# Mutating a minibinder against a bacterial fibronectin type III domain-containing protein

A methionine on one helix of the target lay beneath a cluster of leucines and phenylalanines from the starting design, a 63-residue minibinder. The target was a fibronectin type III domain-containing protein from Cryomorphaceae bacterium 1068, or possibly one domain of it. All structures and binding outcomes here were computed, not measured.

Target sequence: MFTRNVLKNMDGNANFPTPTPALADVTTKLDEFEDLALQAQFRDGRAILYRNKAGDELKDMLRTLGAYVSMVAEGDASIIVSAGFEVRSQSEPTPPLSDPTDLSATRSNRSGKVELDWETVKHALNYVVEMTTTDPVSPTAEWINAGTTSRSKFTVDNLEPGTYYWFRVKAFGRRDNSGYSDPAVVMAA

Starting binder: SLFARFLALLAAFKRDRRRPGFSRRDRRRWEDRFEDFFRDNGLPFPDVLFPPDDGDDLSDDDL

Computed backbone of the complex, before any changes:
Amino acid sequence: MFTRNVLKNMDGNANFPTPTPALADVTTKLDEFEDLALQAQFRDGRAILYRNKAGDELKDMLRTLGAYVSMVAEGDASIIVSAGFEVRSQSEPTPPLSDPTDLSATRSNRSGKVELDWETVKHALNYVVEMTTTDPVSPTAEWINAGTTSRSKFTVDNLEPGTYYWFRVKAFGRRDNSGYSDPAVVMAA
Amino acid sequence: SLFARFLALLAAFKRDRRRPGFSRRDRRRWEDRFEDFFRDNGLPFPDVLFPPDDGDDLSDDDL
Repeated sequence: MFTRNVLKNMDGNANFPTPTPALADVTTKLDEFEDLALQAQFRDGRAILYRNKAGDELKDMLRTLGAYVSMVAEGDASIIVSAGFEVRSQSEPTPPLSDPTDLSATRSNRSGKVELDWETVKHALNYVVEMTTTDPVSPTAEWINAGTTSRSKFTVDNLEPGTYYWFRVKAFGRRDNSGYSDPAVVMAA
Repeated sequence: SLFARFLALLAAFKRDRRRPGFSRRDRRRWEDRFEDFFRDNGLPFPDVLFPPDDGDDLSDDDL
């Protein structure tokens, strides 16, 4: 769908007299990919491998074509859009990281340990886990660092049995961070 | 030329991507290098280079 829209917009487009790669070559690879995708519906292991290879090659052809278009456009985003490509903002990405969701806190079968699990945040590189022993509806709650992890799960050790703990998680990306999850509560065993 | 330099950068990315243990962090580091390349030359960055969905697998809907 995307590739065919680009091919349609670039064919006969005066802005792009000599596209690289040639649009015919992109069309040939797209047709190959679509044929292999149809064959892969029968769960043929070879067809799946060949489809994935053709798809990777098509992606790289589209990268080359996008770079060609960007260079021809010389900073004019309207020319890039005329080809069917989208551009990123140069000056600032808005923060795209979502706050973590579905945080759960579960007592471990080992005393003083709590296991945390949450929904993976797309594009997150790591997460910071914070904890408190004060109900966070109170504005005086003090959150302390409980650790960091690159996974969407974490184990907190050395907690006082019989004490209620609230946890929250924030995701960190390459250029931005999220807000905090809703808190989860558990009594350490 | 500028385009030849882009092709060299792309070839290096393609080679590194085949390495065992190529990680999501490695891919994001490459994305930074491509963003720097376009920014340093005053060029808009096409999203197709590194789509916001960072999966490497293609689907029929993506293509």

The binder's two helices covered that methionine, Met71, and nearby Ala67. A long binder loop then paired backbones with target Glu86 and Arg88 and ended near target Phe33. Each variant added mutations to the current lead, the best binder so far, and was compared with it. Mutations were carried forward only when a variant became the lead.

## 1. E31R+D47S

E31R+D47S was predicted to be neutral, so the starting design remained the lead. Both binder acids lost their salt bridges to target Arg88, and position 47 lost its backbone hydrogen bond to target Glu86. Removing a negative charge beside that glutamate may have offset the losses.

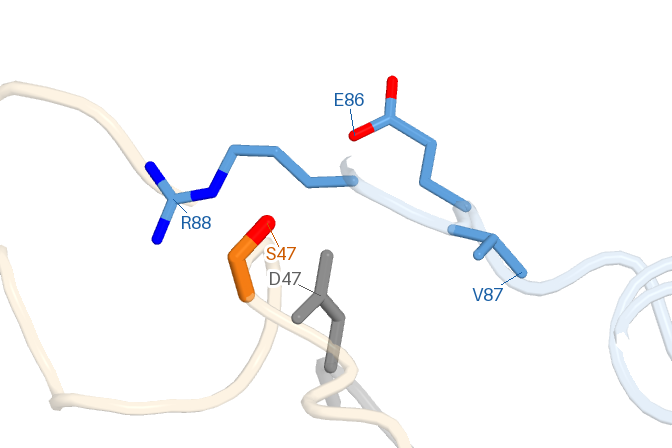
D47S is shown with the old side chain in gray, the new one in orange, and target Glu86, Val87 and Arg88 in blue. Here and below, any dashes link polar atoms that lie close in one sampled model; the text follows the consensus of the predictions, so the two can differ.

## 2. L10F+F13L+R28H

L10F+F13L+R28H was predicted to improve binding and became the current lead. Binder Leu10 had only grazed the target helix, whereas Phe10 rested against its Asp60 and Arg63. Binder Leu13 made no lasting contact, and position 28 gave up a hydrogen bond to target His123. The ring's longer reach was a plausible cause, although no mutation was tested alone.

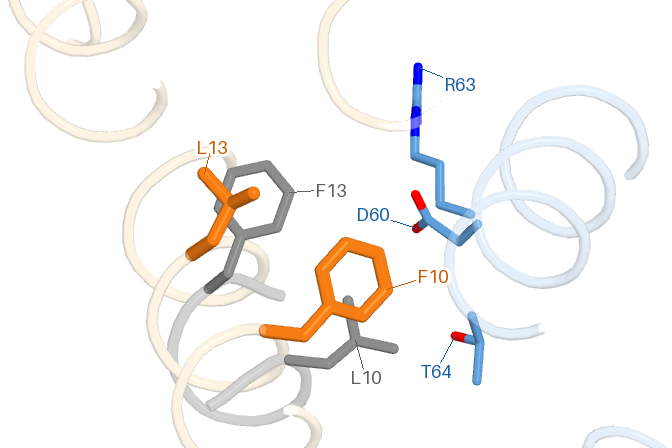
L10F and F13L are shown with target Asp60, Arg63 and Thr64.

## 3. F6K+F38L

With F6K+F38L, the modelled interaction got much weaker, and the binder could not be placed reliably. Binder Phe6 had covered target Ala67 and Met71, and binder Phe38 had met the same alanine. A charge and a smaller side chain probably suited this nonpolar patch poorly.

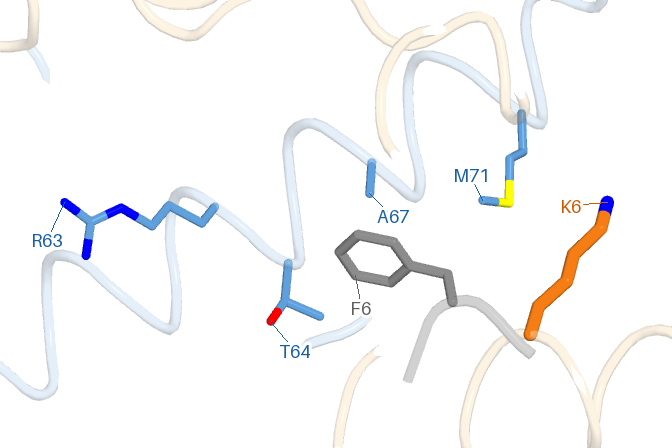
F6K is overlaid on the earlier pose, beside target Arg63, Thr64, Ala67 and Met71.

## 4. F38I+F45V

F38I+F45V was predicted to be strongly deleterious and gave no dependable binding geometry. Binder Phe38 had touched target Ala67, while binder Phe45 had lain against target Arg88 and paired with its backbone. Shorter, beta-branched side chains may have been unable to fill the space left by the rings.

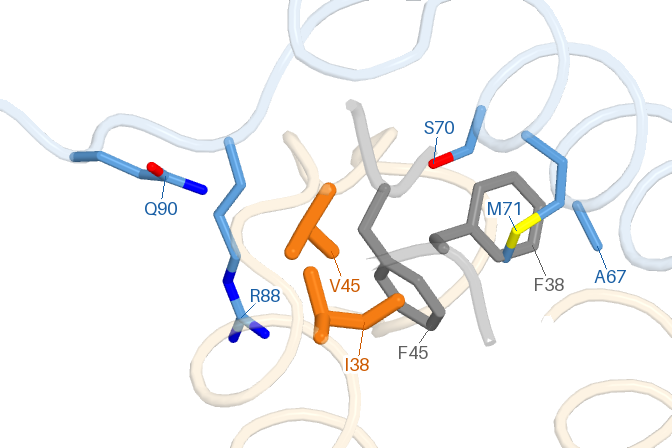
F45V and F38I appear with target Ala67, Ser70, Met71, Arg88 and Gln90.

## 5. F3K+L58N

F3K+L58N was expected to hurt binding. In the binder's first helix, Phe3 had spanned target Thr20, Thr64, Ala67, Tyr68 and Met71, but lysine reached only Thr20, to which it hydrogen-bonded. In the binder's loop, Asn58 lost the leucine's hold on target Lys59. Either loss of nonpolar contact could have been responsible.

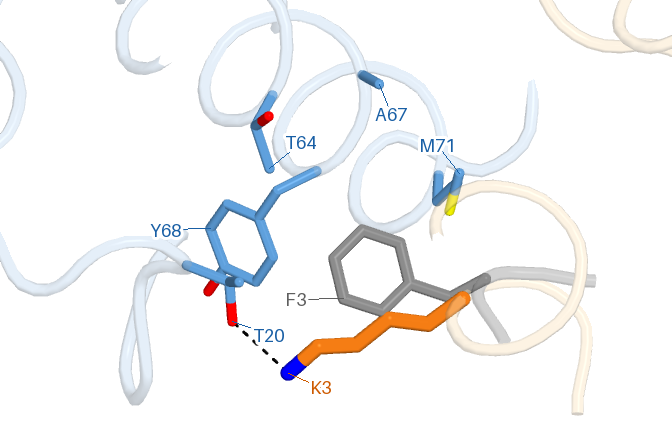
F3K is shown among target Thr20, Thr64, Ala67, Tyr68 and Met71.

## 6. K14R+E35D

K14R+E35D was predicted to impair binding. Binder Arg14 added a salt bridge to target Asp60. In the second helix, however, binder Glu35 had paired with target Arg88, Arg174 and Arg175, and the shorter aspartate kept only Arg175. Lost reach may have mattered in this lead, though a cost from K14R could not be excluded.

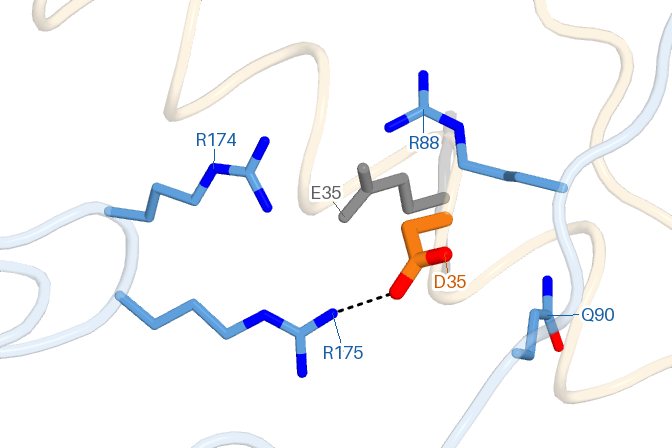
E35D appears beside target Arg88, Gln90, Arg174 and Arg175.

## 7. L2M+F6E+E35D

L2M+F6E+E35D was expected to hurt binding severely, and no trustworthy pose emerged. Binder Leu2 and Phe6 had both touched target Met71, while binder Glu35 had faced the target's arginines. As in variant 3, a charge replaced the ring at position 6, suggesting that the nonpolar surface beneath it tolerated neither sign.

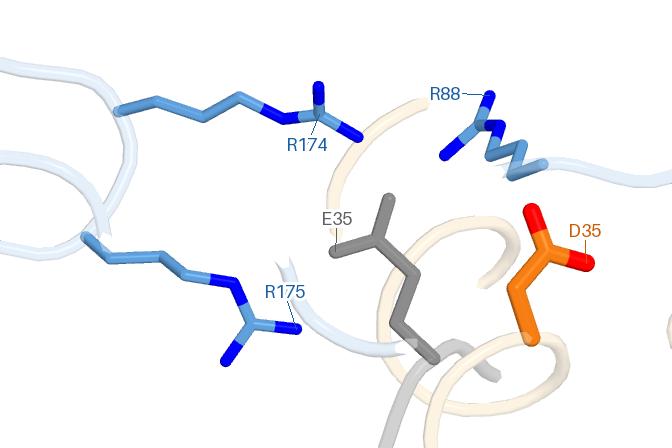
E35D is overlaid on the earlier pose, with target Arg88, Arg174 and Arg175.

## 8. F10L+L49M

The modelled interaction became far weaker with F10L+L49M. Restoring binder Leu10 loosened the contact with target Asp60 and Arg63. Binder Met49 kept the leucine's contact with target Arg63 and extended to Gly66 and Ala67. The result fitted a useful role for the ring at position 10, but the methionine may also have been a poor fit despite touching more.

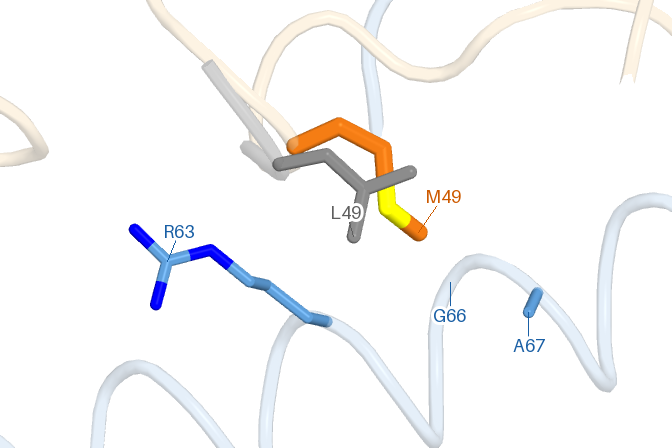
L49M is shown with target Arg63, Gly66 and Ala67, with the old binder laid onto the new pose.

## 9. R39N+F50D

R39N+F50D was predicted to impair binding greatly. Binder Asn39 removed a positive charge near target Arg175, and binder Asp50 formed a salt bridge with target Arg88 in place of a backbone hydrogen bond. Although binder salt bridges to target Arg174 disappeared, the contacts did not readily explain so large a drop. Binder Phe50 may have helped shape the loop.

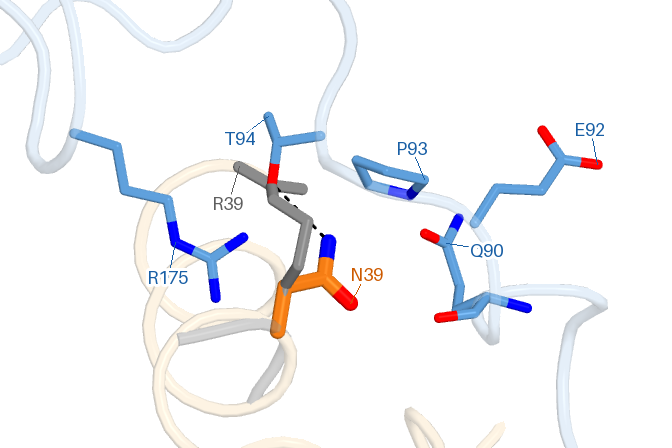
R39N appears with target Gln90, Glu92, Pro93, Thr94 and Arg175, with the old binder laid onto the new pose.

## 10. F3M+E31R+D47E

F3M+E31R+D47E left predicted binding essentially unchanged. Binder Met3 retained contact with target Thr20, Tyr68 and Met71, more of the patch than lysine had reached. Binder Glu47 preserved the backbone pairing with target Glu86. Positions 31 and 47 again lost their salt bridges to target Arg88, suggesting that these were dispensable.

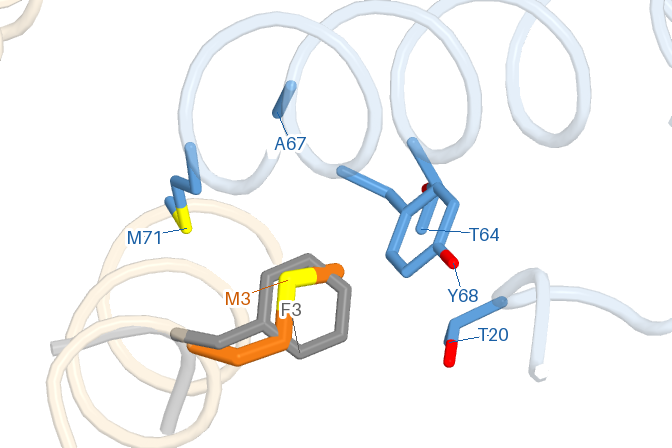
F3M is shown against target Thr20, Thr64, Ala67, Tyr68 and Met71.

## 11. R39D+D62A

R39D+D62A was expected neither to help nor to hurt. Binder Asp39 turned a like-charge encounter with target Arg175 into a salt bridge, and binder Ala62 paired backbones with target Phe2. Meanwhile, binder Glu31 and Asp32 lost their bridges to target Arg174, so the variant may simply have exchanged one set of charge pairs for another.

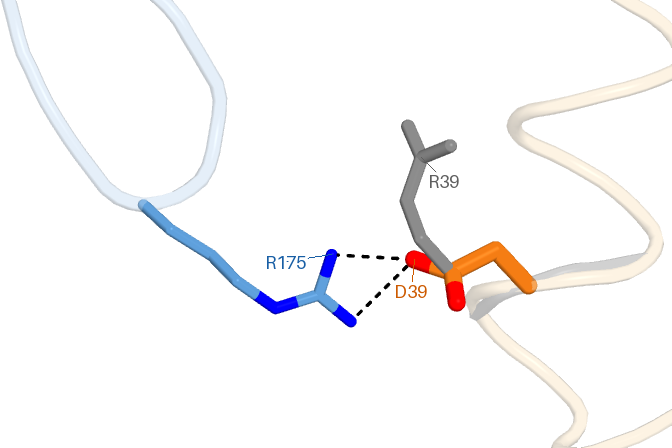
R39D is shown beside target Arg175, with the old binder laid onto the new pose.

## 12. R39H+L63A

R39H+L63A was predicted to be deleterious. The binder's terminal Leu63 had nestled among target Phe33, Gly55, Leu58 and Lys59. Alanine made no stable contact there, and the pose shifted. Binder His39 did touch target Arg175, so the loss of a hydrophobic anchor for the tail seemed the likelier cause.

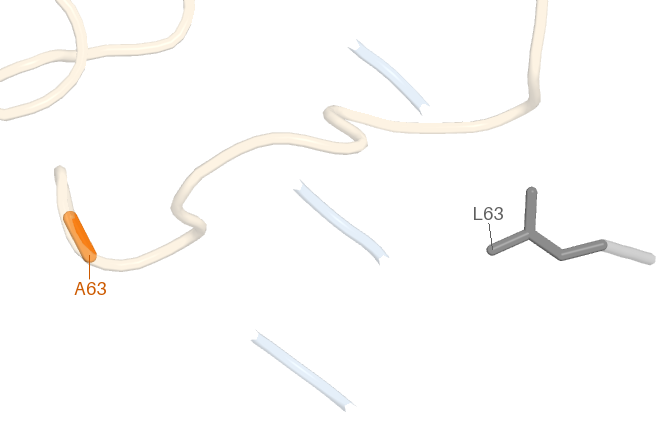
L63A is shown with the old binder laid onto the new pose and no target residue near enough to draw.

## 13. L13F+D60Y

The modelled interaction got stronger with L13F+D60Y, which became the current lead. Binder Asp60 had contacted target Phe33 and Arg51. Tyrosine gave up the salt bridge to that arginine but still touched both, spread across target Asn52, Gly55, Asp56 and Lys59, and hydrogen-bonded to Asp56 and the Asn52 backbone. A ring bearing a hydroxyl plausibly suited this partly polar surface. The restored binder Phe13 made no persistent contact.

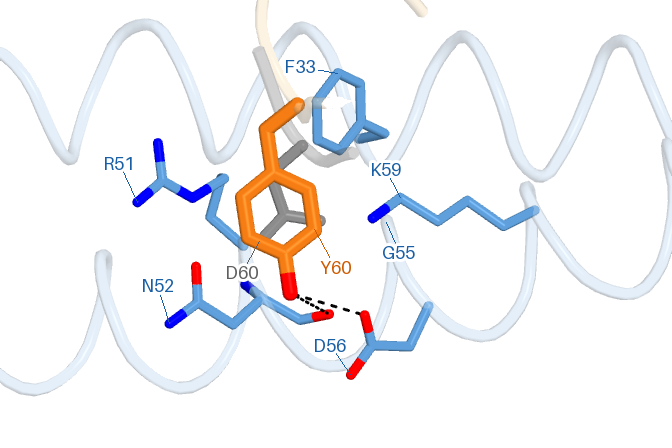
D60Y appears among target Phe33, Arg51, Asn52, Gly55, Asp56 and Lys59.

## 14. E31D+E35N+P44M

E31D+E35N+P44M was expected to hurt binding. Neither the shorter Asp31 nor the uncharged Asn35 of the binder kept a salt bridge to target Arg88. Binder Met44 touched the same target residues as proline had. Releasing both of the helix's links to that arginine at once may have caused the decline.

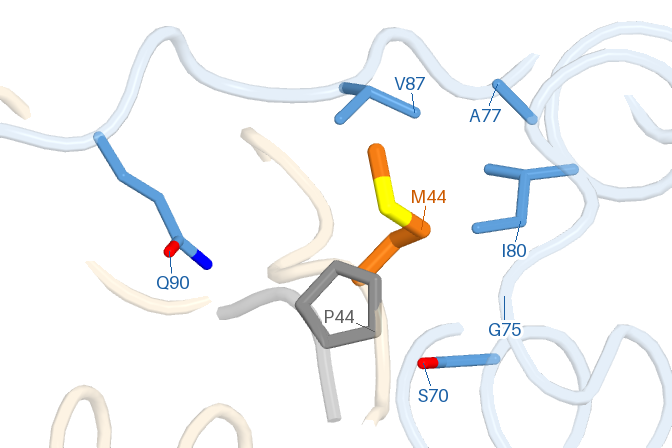
P44M is shown with target Ser70, Gly75, Ala77, Ile80, Val87 and Gln90.

## 15. F3M+P44L

F3M+P44L was predicted to be beneficial and was carried forward as the current lead. Binder Leu44 kept the backbone hydrogen bond to target Ser70 and the contacts with target Gly75, Ile80 and Val87, while also reaching Ala77. Binder Met3 sat as it had in the neutral variant 10. Fuller packing at position 44 was therefore a reasonable explanation, though it was not isolated.

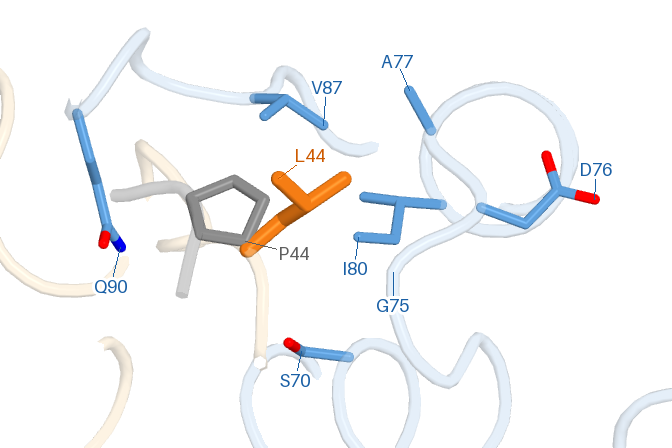
P44L appears with target Ser70, Gly75, Ala77, Ile80, Val87 and their neighbors.

## 16. L49N+D62E

With L49N+D62E, the modelled interaction weakened. Binder Glu62 kept the backbone pairing with target Phe2. Binder Asn49 stayed against target Arg63 and hydrogen-bonded to its backbone, but neighboring binder Val48 lost contact with target Leu62. The polar side chain may have disturbed the loop's packing more than its new bond could repay.

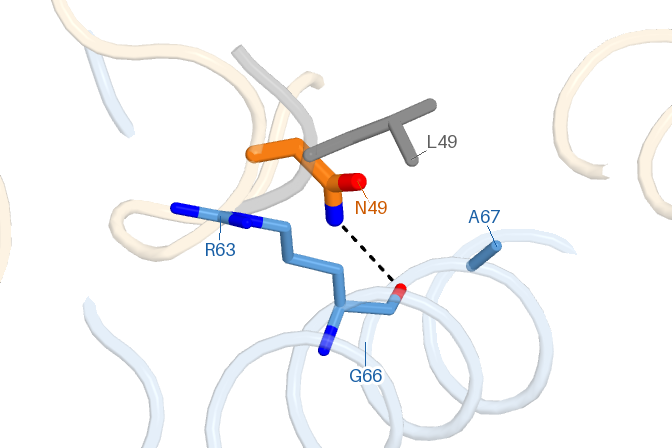
L49N is shown beside target Arg63, Gly66 and Ala67.

## 17. L44P+D47S+P52D

The prediction for L44P+D47S+P52D was neutral. Returning to binder Pro44 gave up the contact with target Ala77. Binder Ser47 removed a like charge beside target Glu86 and added a hydrogen bond to its backbone, while binder Asp52 settled against target Arg88. These gains may have balanced the loss of the leucine.

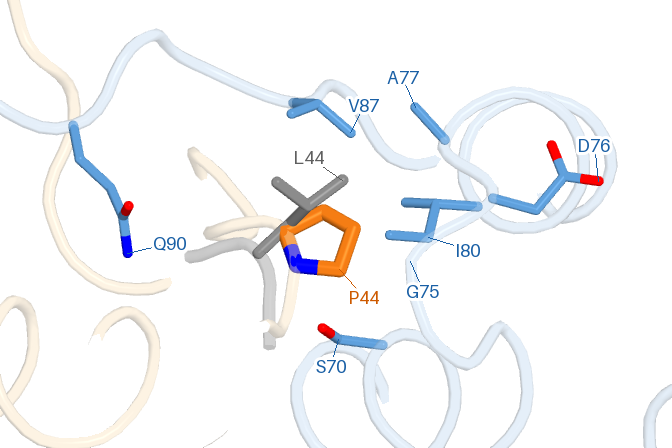
L44P is shown with target Ser70, Gly75, Ala77, Ile80, Val87 and their neighbors.

## 18. E35D+L58S

E35D+L58S made little difference to predicted binding, and the lead stayed in place. Binder Asp35 lost the salt bridge to target Arg88, and binder Ser58 largely withdrew from target Phe2 and Lys59. New backbone hydrogen bonds from binder Asp57 and Ser59 to that lysine may have compensated. The result cautioned against blaming position 58 alone in variant 5, or position 35 alone in variant 6.

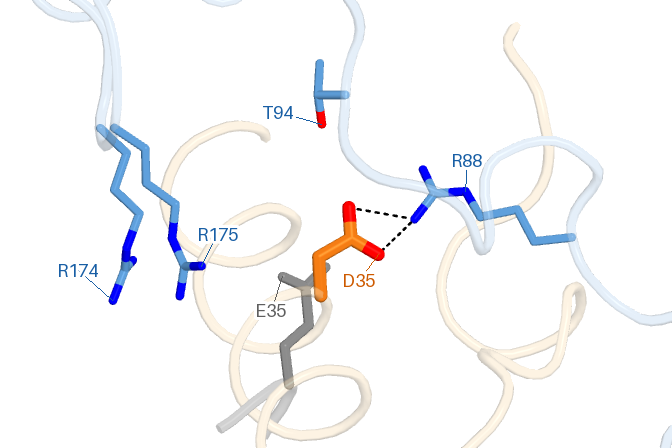
E35D appears with target Arg88, Thr94, Arg174 and Arg175.

## The final design and what the target wants

The best design was variant 15, which was predicted to bind far better than the start and had a confidently modelled interface. It carried F3M+L10F+R28H+P44L+D60Y, position 13 having returned to phenylalanine.

Final binder: SLMARFLALFAAFKRDRRRPGFSRRDRHRWEDRFEDFFRDNGLLFPDVLFPPDDGDDLSYDDL

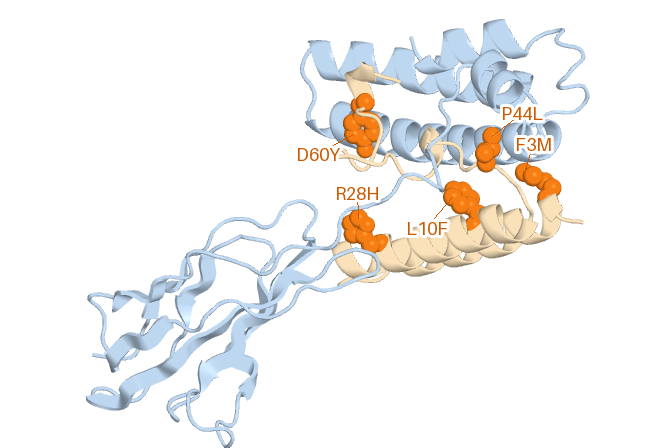
The final complex is shown with the target in pale blue, the binder in pale orange, and side chains that differ from the start as orange spheres.

The predictions favored a nonpolar binder face over the target helix bearing Arg63, Ala67 and Met71, with phenylalanines at binder positions 6, 10 and 38 and methionine or phenylalanine at position 3. In the binder's loop, they favored Leu44 against target Ala77, Ile80 and Val87, and retention of binder Phe45, Leu49 and Phe50 around the stretch that paired with the target's backbone. At the tail, they favored binder Tyr60 and Leu63 near target Phe33. Because mutations came in groups, each assignment remained an inference.

Individual salt bridges appeared less important, as added ones brought no clear predicted gain, although keeping a glutamate at binder position 31 or 35 within reach of target Arg88 seemed prudent. The predictions argued for avoiding charges at binder positions 3, 6 and 50, smaller replacements for the rings at 10, 38 and 45, a polar residue at 49, and a shortened side chain at 63.